Interviewer: The target is a TNase-like domain-containing protein from Alphaproteobacteria, possibly just one domain of it: MSLFTYRARLSETSKTHPIYDADTVRLVADLGFGLLSELGPCRLYGIDAPEMRGADRPAGIAARDFLRALIAPGQWFTIRTFRDEKGKYGRYLCEIILADGTNVNELLVESGHAVTREY

The starting binder is a nanobody, numbered sequentially along its chain: QVQLVESGGGVVQAGGSLRLSCAASGSTDSIKTMAWYRQAPGNVRRLVAAIVIKRNRKNYEDSVRGRFTISRDNAENTVSLQMNSLKPEDTAIYYCNVWSLSGSGKKITDSWGQGTQVTVSS

Here is the predicted structure of the unmutated complex.
Amino acid sequence: MSLFTYRARLSETSKTHPIYDADTVRLVADLGFGLLSELGPCRLYGIDAPEMRGADRPAGIAARDFLRALIAPGQWFTIRTFRDEKGKYGRYLCEIILADGTNVNELLVESGHAVTREY
Amino acid sequence: QVQLVESGGGVVQAGGSLRLSCAASGSTDSIKTMAWYRQAPGNVRRLVAAIVIKRNRKNYEDSVRGRFTISRDNAENTVSLQMNSLKPEDTAIYYCNVWSLSGSGKKITDSWGQGTQVTVSS
Repeated sequence: MSLFTYRARLSETSKTHPIYDADTVRLVADLGFGLLSELGPCRLYGIDAPEMRGADRPAGIAARDFLRALIAPGQWFTIRTFRDEKGKYGRYLCEIILADGTNVNELLVESGHAVTREY
Repeated sequence: QVQLVESGGGVVQAGGSLRLSCAASGSTDSIKTMAWYRQAPGNVRRLVAAIVIKRNRKNYEDSVRGRFTISRDNAENTVSLQMNSLKPEDTAIYYCNVWSLSGSGKKITDSWGQGTQVTVSS
């Protein structure tokens, strides 16, 4: 299902935290040869986190804070990328694999902070 | 439903240690994560540490990493927070929290304890 695998880190080009909610992160990918690519907002493949608005906001904030505790700024990890086939412009969908082998998308579901996305 | 009872708070000198404990009862088979939050006066409640049950995966907020240790006892449905090298800025009400899924895994719910005060004096 994944198209490509890259080394990546959280994007640091804005003063706002690159993790706004628990299913969207801003990433930078290492393309090799000293080339870094800003991917912009990437969606975590296969999961839905609680909304950051309305009645679900407390659960959304908790999920976001859980994800922020998993991934430190400046740390490199592996991503597997996909395209958002439903978007008009296409956005990258990704899985995040930490250095210890943890799949972040799976951990968010296992922790109760996200559910599997159903189509 | 899950009921949570915290214990172990108190007053301690800077550099000292405390151990918080939280016992969960009720529908504990549905618990996915056990966690500690804290709320200092005038501040929002913030995550301190969490443990994901399935993987026994521990996560810590940066300011406590290396000083605090979260652990759980499956047989007792108890989560503990060992707090070492305490600083005045650790002064807060500490809340036990669990995250659960109900139904066919479609509803995310949470439960909170009533909190236990930790005061670190200089």

Where do they meet?

Designer: On the target's helical stretches around A59 to L70 and L107 to S111, and on nearby loops, including G112 to V115. All structures here, and all verdicts on whether a mutation helps binding, are computed rather than measured. Each step is compared with the template, the best design so far.

Interviewer: Start with N59->H. The binder's N59, in CDR2, rests against target L70. How would you summarise the predicted effect on binding?

Designer: Greatly reduced, with no reliable docking. A rigid ring may fit beside that helix less easily than the smaller amide.

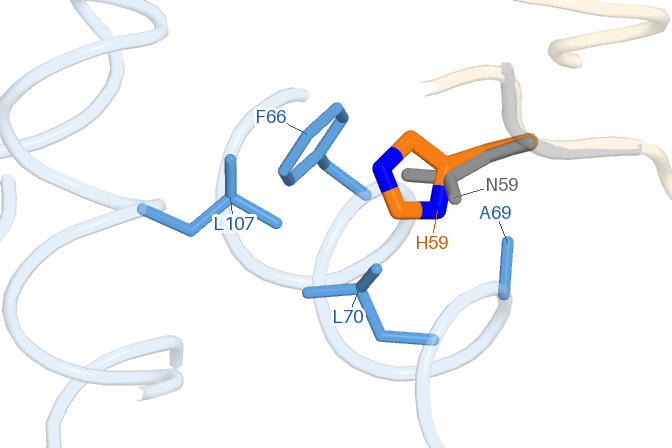
N59->H near target F66, A69 and L70, with the old side chain gray, the new one orange and the target blue. The close-ups each come from a single predicted structure, whose polar contacts are dashed; some don't hold up in repeat predictions, and the text doesn't count them.

Interviewer: T33, in the binder's CDR1, hydrogen-bonds to the backbone of target S111. Is T33->Y good or bad for predicted binding?

Designer: Very bad, and the binder's placement becomes uncertain. Tyrosine carries its hydroxyl much farther out, probably too far to serve the same close contact.

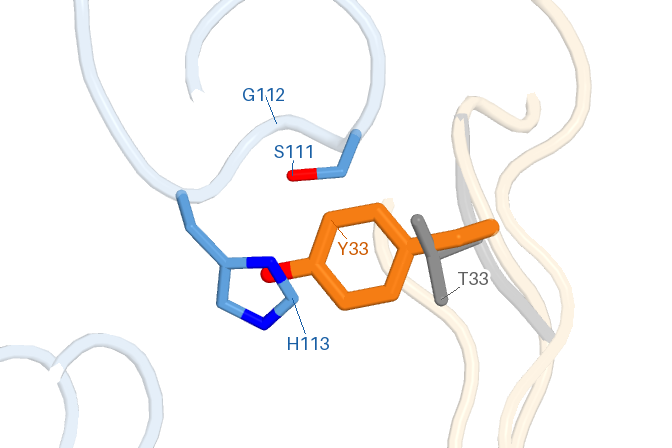
T33->Y beside target S111, G112 and H113.

Interviewer: R55, in CDR2, forms salt bridges with target E106 and E110. Is R55->L harmful or helpful to the modelled complex?

Designer: Neither, roughly neutral, so the template stays. Leucine gives up the salt bridges but still lies against target E110, suggesting that the charge is dispensable here.

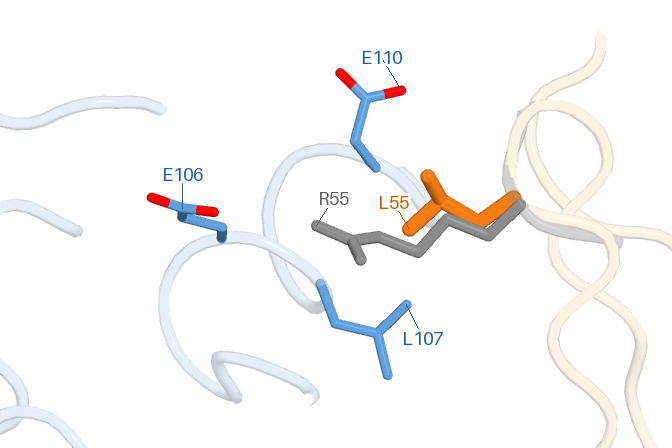
R55->L with target E106, L107 and E110.

Interviewer: Next is K32->F/T33->V. In CDR1, K32 leans on target S111 and G112, while T33 makes that backbone hydrogen bond. Is association predicted to be disrupted?

Designer: Yes, severely, and no dependable pose emerges. Valine lacks the hydroxyl and phenylalanine adds a rigid ring; either could be responsible.

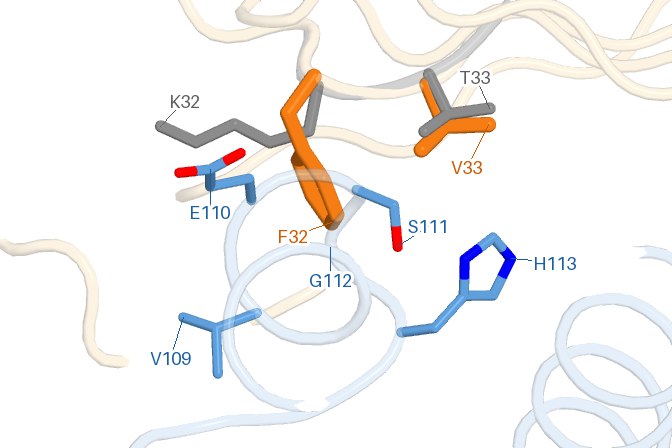
K32->F/T33->V beside target E110 to H113.

Interviewer: K32->E/L101->E replaces that lysine and a CDR3 leucine, both touching target G112. What is the expected consequence?

Designer: Much weaker predicted binding, without a convincing complex. Added negative charge may be unwelcome near target E110, though the mutations cannot be judged separately.

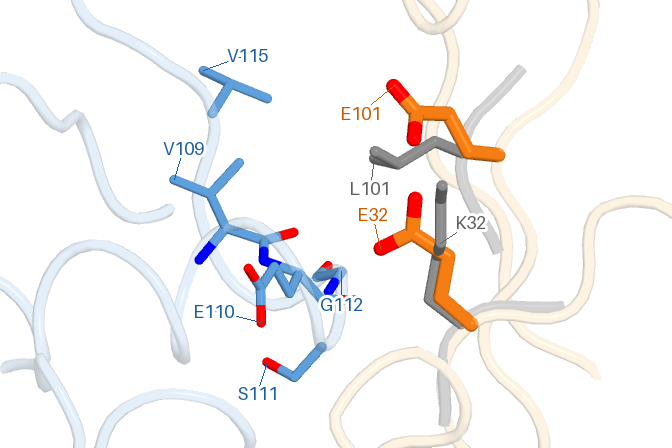
K32->E/L101->E near target E110, G112 and V115.

Interviewer: N59->Y returns to the binder's asparagine against target L70. Good or bad in the prediction?

Designer: Bad by a wide margin, with the docking unresolved. Together with histidine, this suggests that there is little room for a ring.

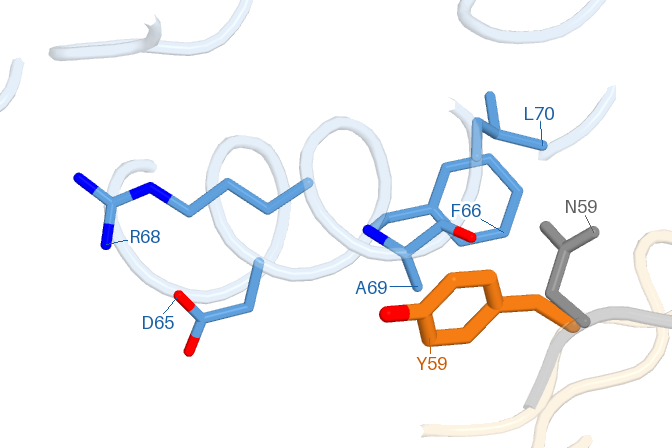
N59->Y beside target F66, A69 and L70.

Interviewer: Take R55->H/I108->V. R55 pairs with the target's glutamates, and I108, in CDR3, nestles against target P50 and G112 to V115. Harmful or helpful, as modelled?

Designer: Very harmful; the binder finds no clear position. Since leucine is tolerated at 55, a shorter residue underfilling the space at 108 is a plausible cause, but the histidine could also be responsible.

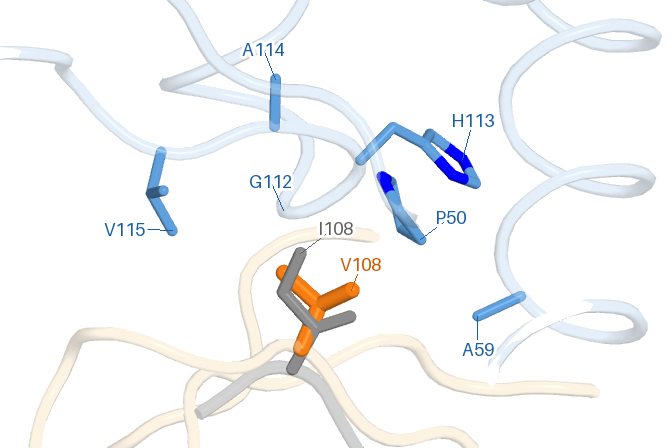
I108->V against target P50 and G112 to V115.

Interviewer: V52, in CDR2, sits among target F66, L107, E110 and S111. Does V52->I disrupt the predicted association?

Designer: Yes, badly, leaving no trustworthy pose. Isoleucine is only one carbon larger, so I infer that valine already fills this hollow.

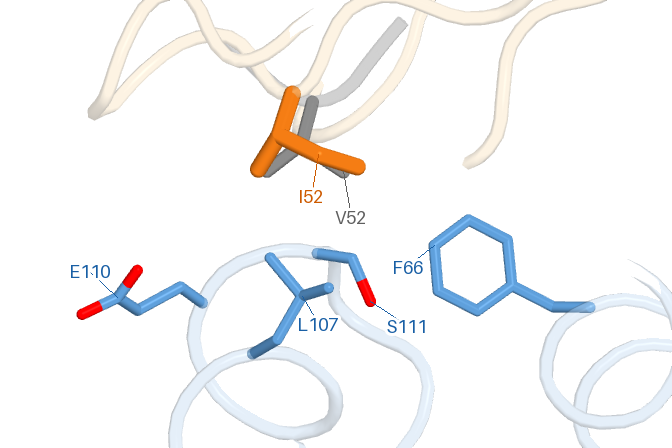
V52->I among target F66, L107, E110 and S111.

Interviewer: The binder's A50, also in CDR2, touches target F66. Sum up the prediction for A50->L.

Designer: Sharply reduced binding, and the arrangement is uncertain. Leucine suits an aromatic neighbour chemically, but its bulk probably holds the surfaces apart.

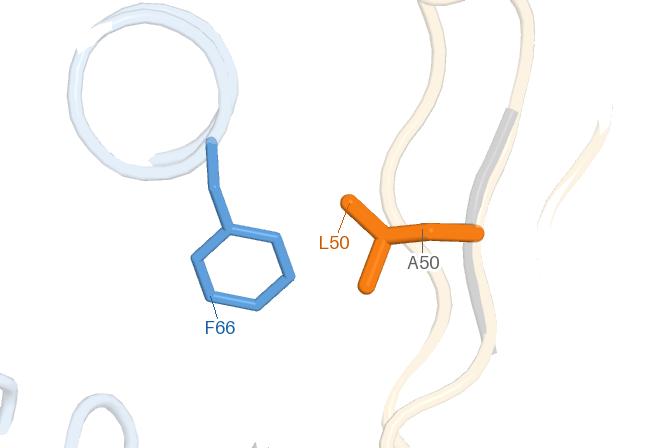
A50->L facing target F66.

Interviewer: The binder's D110, in CDR3, has no lasting contact with the target. Is D110->A good or bad for predicted binding?

Designer: Good, and it becomes the template. The alanine makes no steady contact either, but binder framework residues Y37 and L47 now reach target A62 and D65, respectively. Local contacts don't explain the gain; removing a negative charge might favor approach to an acidic surface, or change how the loop sits.

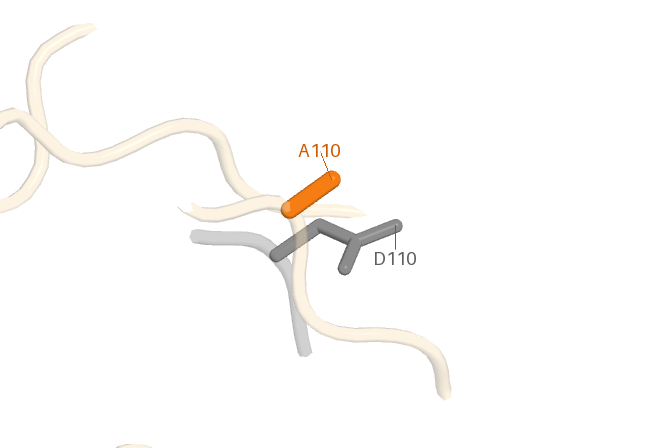
D110->A, with no target residue close enough to be drawn.

Interviewer: In this template, T33 bonds to the backbone of target S111 and touches H113. Would T33->S be harmful or helpful?

Designer: Helpful in the prediction, so it is carried forward. Serine keeps the hydrogen bond and packs against target S111 instead of H113. The binder's V52 and R55 regain contact with target E110, and R55 its salt bridge to E106, while binder Y37 leaves target A62. Shedding a methyl while keeping the hydroxyl probably lets CDR1 settle more comfortably.

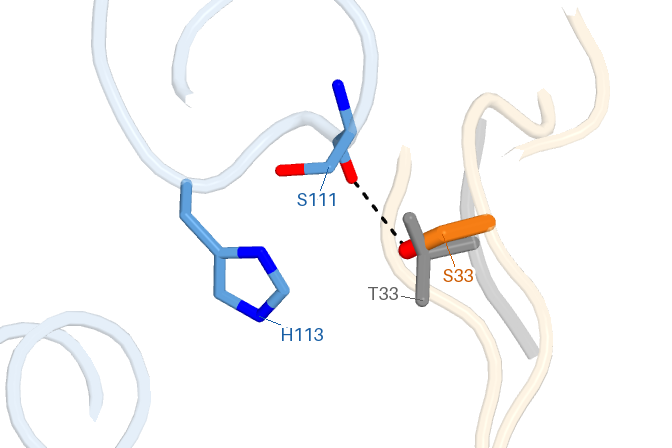
T33->S with target S111 and H113.

Interviewer: W99, in CDR3, covers target A59, A62, G112 and H113. Is W99->E expected to disrupt association?

Designer: Yes, strongly, and no credible docking remains. That patch is largely nonpolar, so a carboxylate would likely lose its water with little compensation.

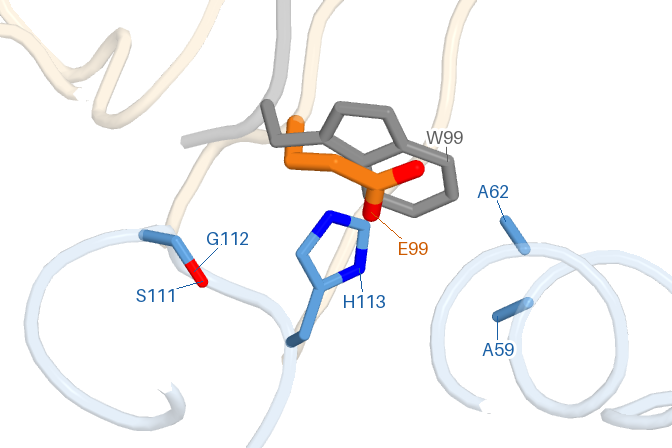
W99->E near target A59, A62, G112 and H113.

Interviewer: Now S33->M/L101->F. The binder's serine bonds to target S111, and its leucine touches target G112. What happens to predicted binding?

Designer: It falls steeply, with the pose in doubt. Methionine is larger and has no hydroxyl, which fits the other results at 33, but the phenylalanine may contribute too.

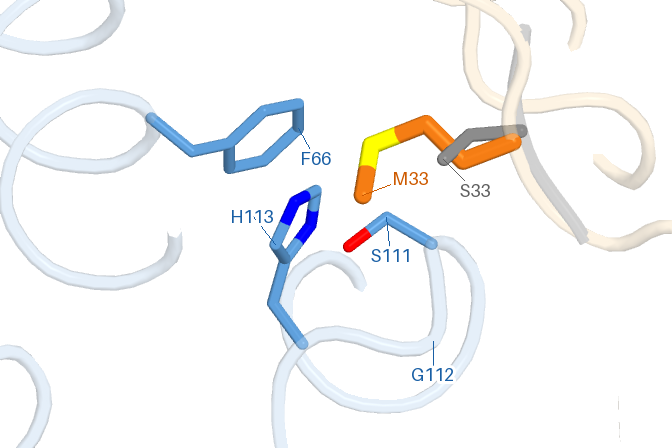
S33->M beside target F66, S111 and H113.

Interviewer: For K32->Y/K106->T, the binder's K32 lies on target S111 and G112, while K106, in CDR3, only grazes target V115 and E118. Good or bad, computationally?

Designer: Very bad, and the complex is poorly defined. A ring at 32 may crowd the helix end, or losing positive charge near target E118 may matter. This step cannot distinguish them.

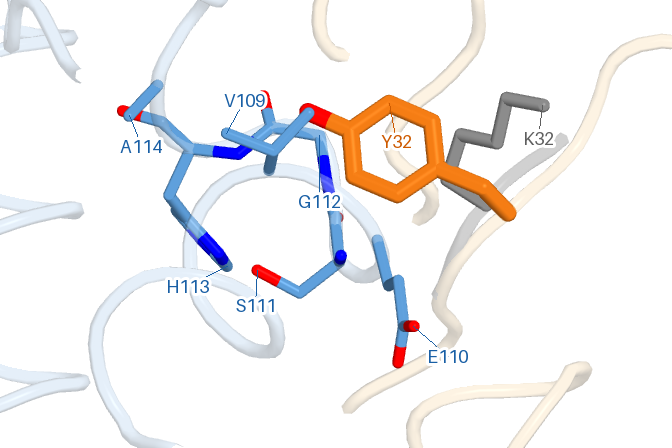
K32->Y near target E110 to H113.

Interviewer: N59->W/L101->S changes the binder residues touching target L70 and G112, respectively. Harmful or helpful to the predicted complex?

Designer: Very harmful. Tryptophan lies on target A69 instead of L70, and serine makes no steady contact. The binder's L47 and W99 pick up target F66 and A63, respectively, but its A50 and V52 lose F66, and V52 also loses L107. The large ring may be levering CDR2 away, though the serine's share is unknown.

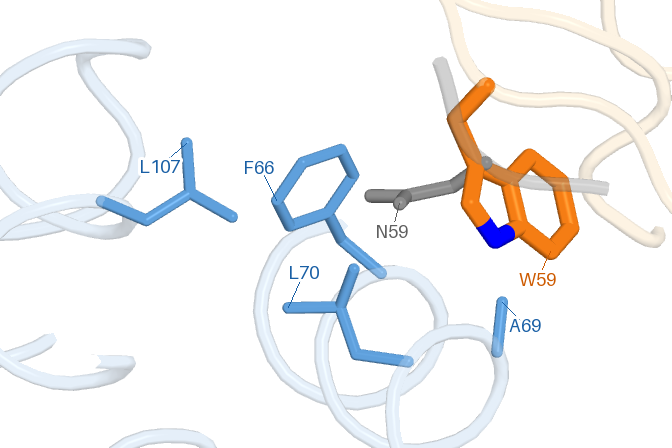
N59->W with target F66, A69, L70 and L107.

Interviewer: Consider R57->Y/W99->M. R57, in CDR2, forms a salt bridge with target D100, hydrogen-bonds to T102 and touches L107. W99 covers target A59, A62, G112 and H113. Does this disrupt association?

Designer: No, association is predicted to improve, and this becomes the template. Tyrosine trades those polar bonds for packing on target L70, T102 and L107, while methionine keeps tryptophan's partners. The binder's N59 gains contact with target F66 and A69, including a hydrogen bond to the F66 backbone. Binder R55 loses its bridge to target E106 and its packing on E110, and binder L101 leaves target G112. A ring against leucines and a flexible nonpolar chain over alanines may seat the binder better, but neither mutation can be credited alone.

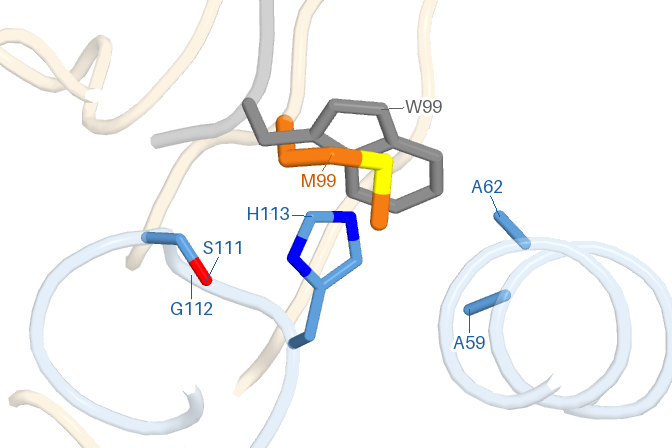
W99->M over target A59, A62, G112 and H113.

Interviewer: The binder's K32 still rests on target S111 and G112. Summarise the predicted consequence of K32->N.

Designer: Binding is essentially unaltered, so the template is kept. Asparagine holds those contacts and adds a hydrogen bond to the backbone of target E110. Binder Y37 bonds to the backbone of target A62 and binder R55 regains target E106, but binder R46 comes near the like-charged target R68. These effects may cancel, and lysine itself seems unnecessary at 32.

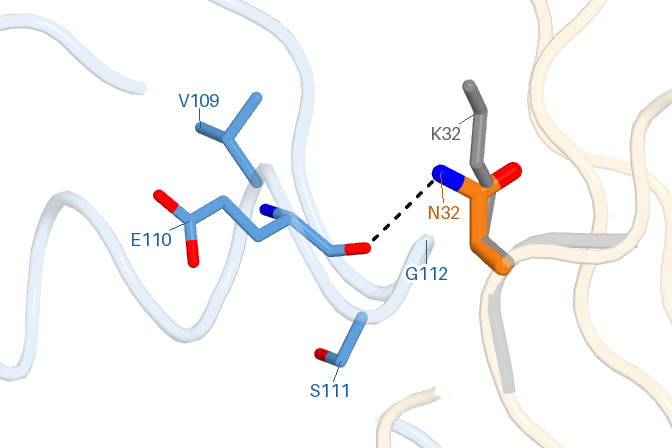
K32->N beside target V109 to G112.

Interviewer: Which design is best overall?

Designer: The one carrying T33->S/R57->Y/W99->M/D110->A, predicted to bind far better than the start, with a confidently modelled interface: QVQLVESGGGVVQAGGSLRLSCAASGSTDSIKSMAWYRQAPGNVRRLVAAIVIKRNYKNYEDSVRGRFTISRDNAENTVSLQMNSLKPEDTAIYYCNVMSLSGSGKKITASWGQGTQVTVSS

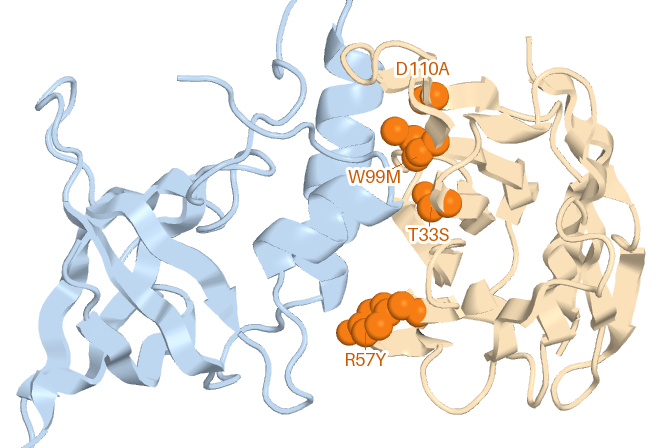
The whole final complex, target pale blue and binder pale orange, with side chains that differ from the start as orange spheres.

Interviewer: So what does this target want from a binder?

Designer: The predictions favor a snug, mostly nonpolar fit with well-placed backbone hydrogen bonds. Around target F66, they favor small binder residues: alanine at 50, valine at 52 and asparagine at 59. At binder position 33, a short hydroxyl side chain, preferably serine, suits the backbone of target S111.

Tyrosine at binder position 57, against target L70 and L107, and methionine at 99, over the target's alanines and H113, are favored as a pair. Isoleucine at 108 covers the target loop from G112 to V115 and seems worth keeping. Alanine is preferred to aspartate at binder position 110, while 32 and 55 can give up their positive charges for asparagine and leucine, respectively.

The predictions argue against extra bulk at binder positions 33, 50 and 52, rings at 59 and an acid at 99. Rings or an acid at 32, and replacements at 101, also warrant caution, although they fare poorly only in combinations that leave the cause open.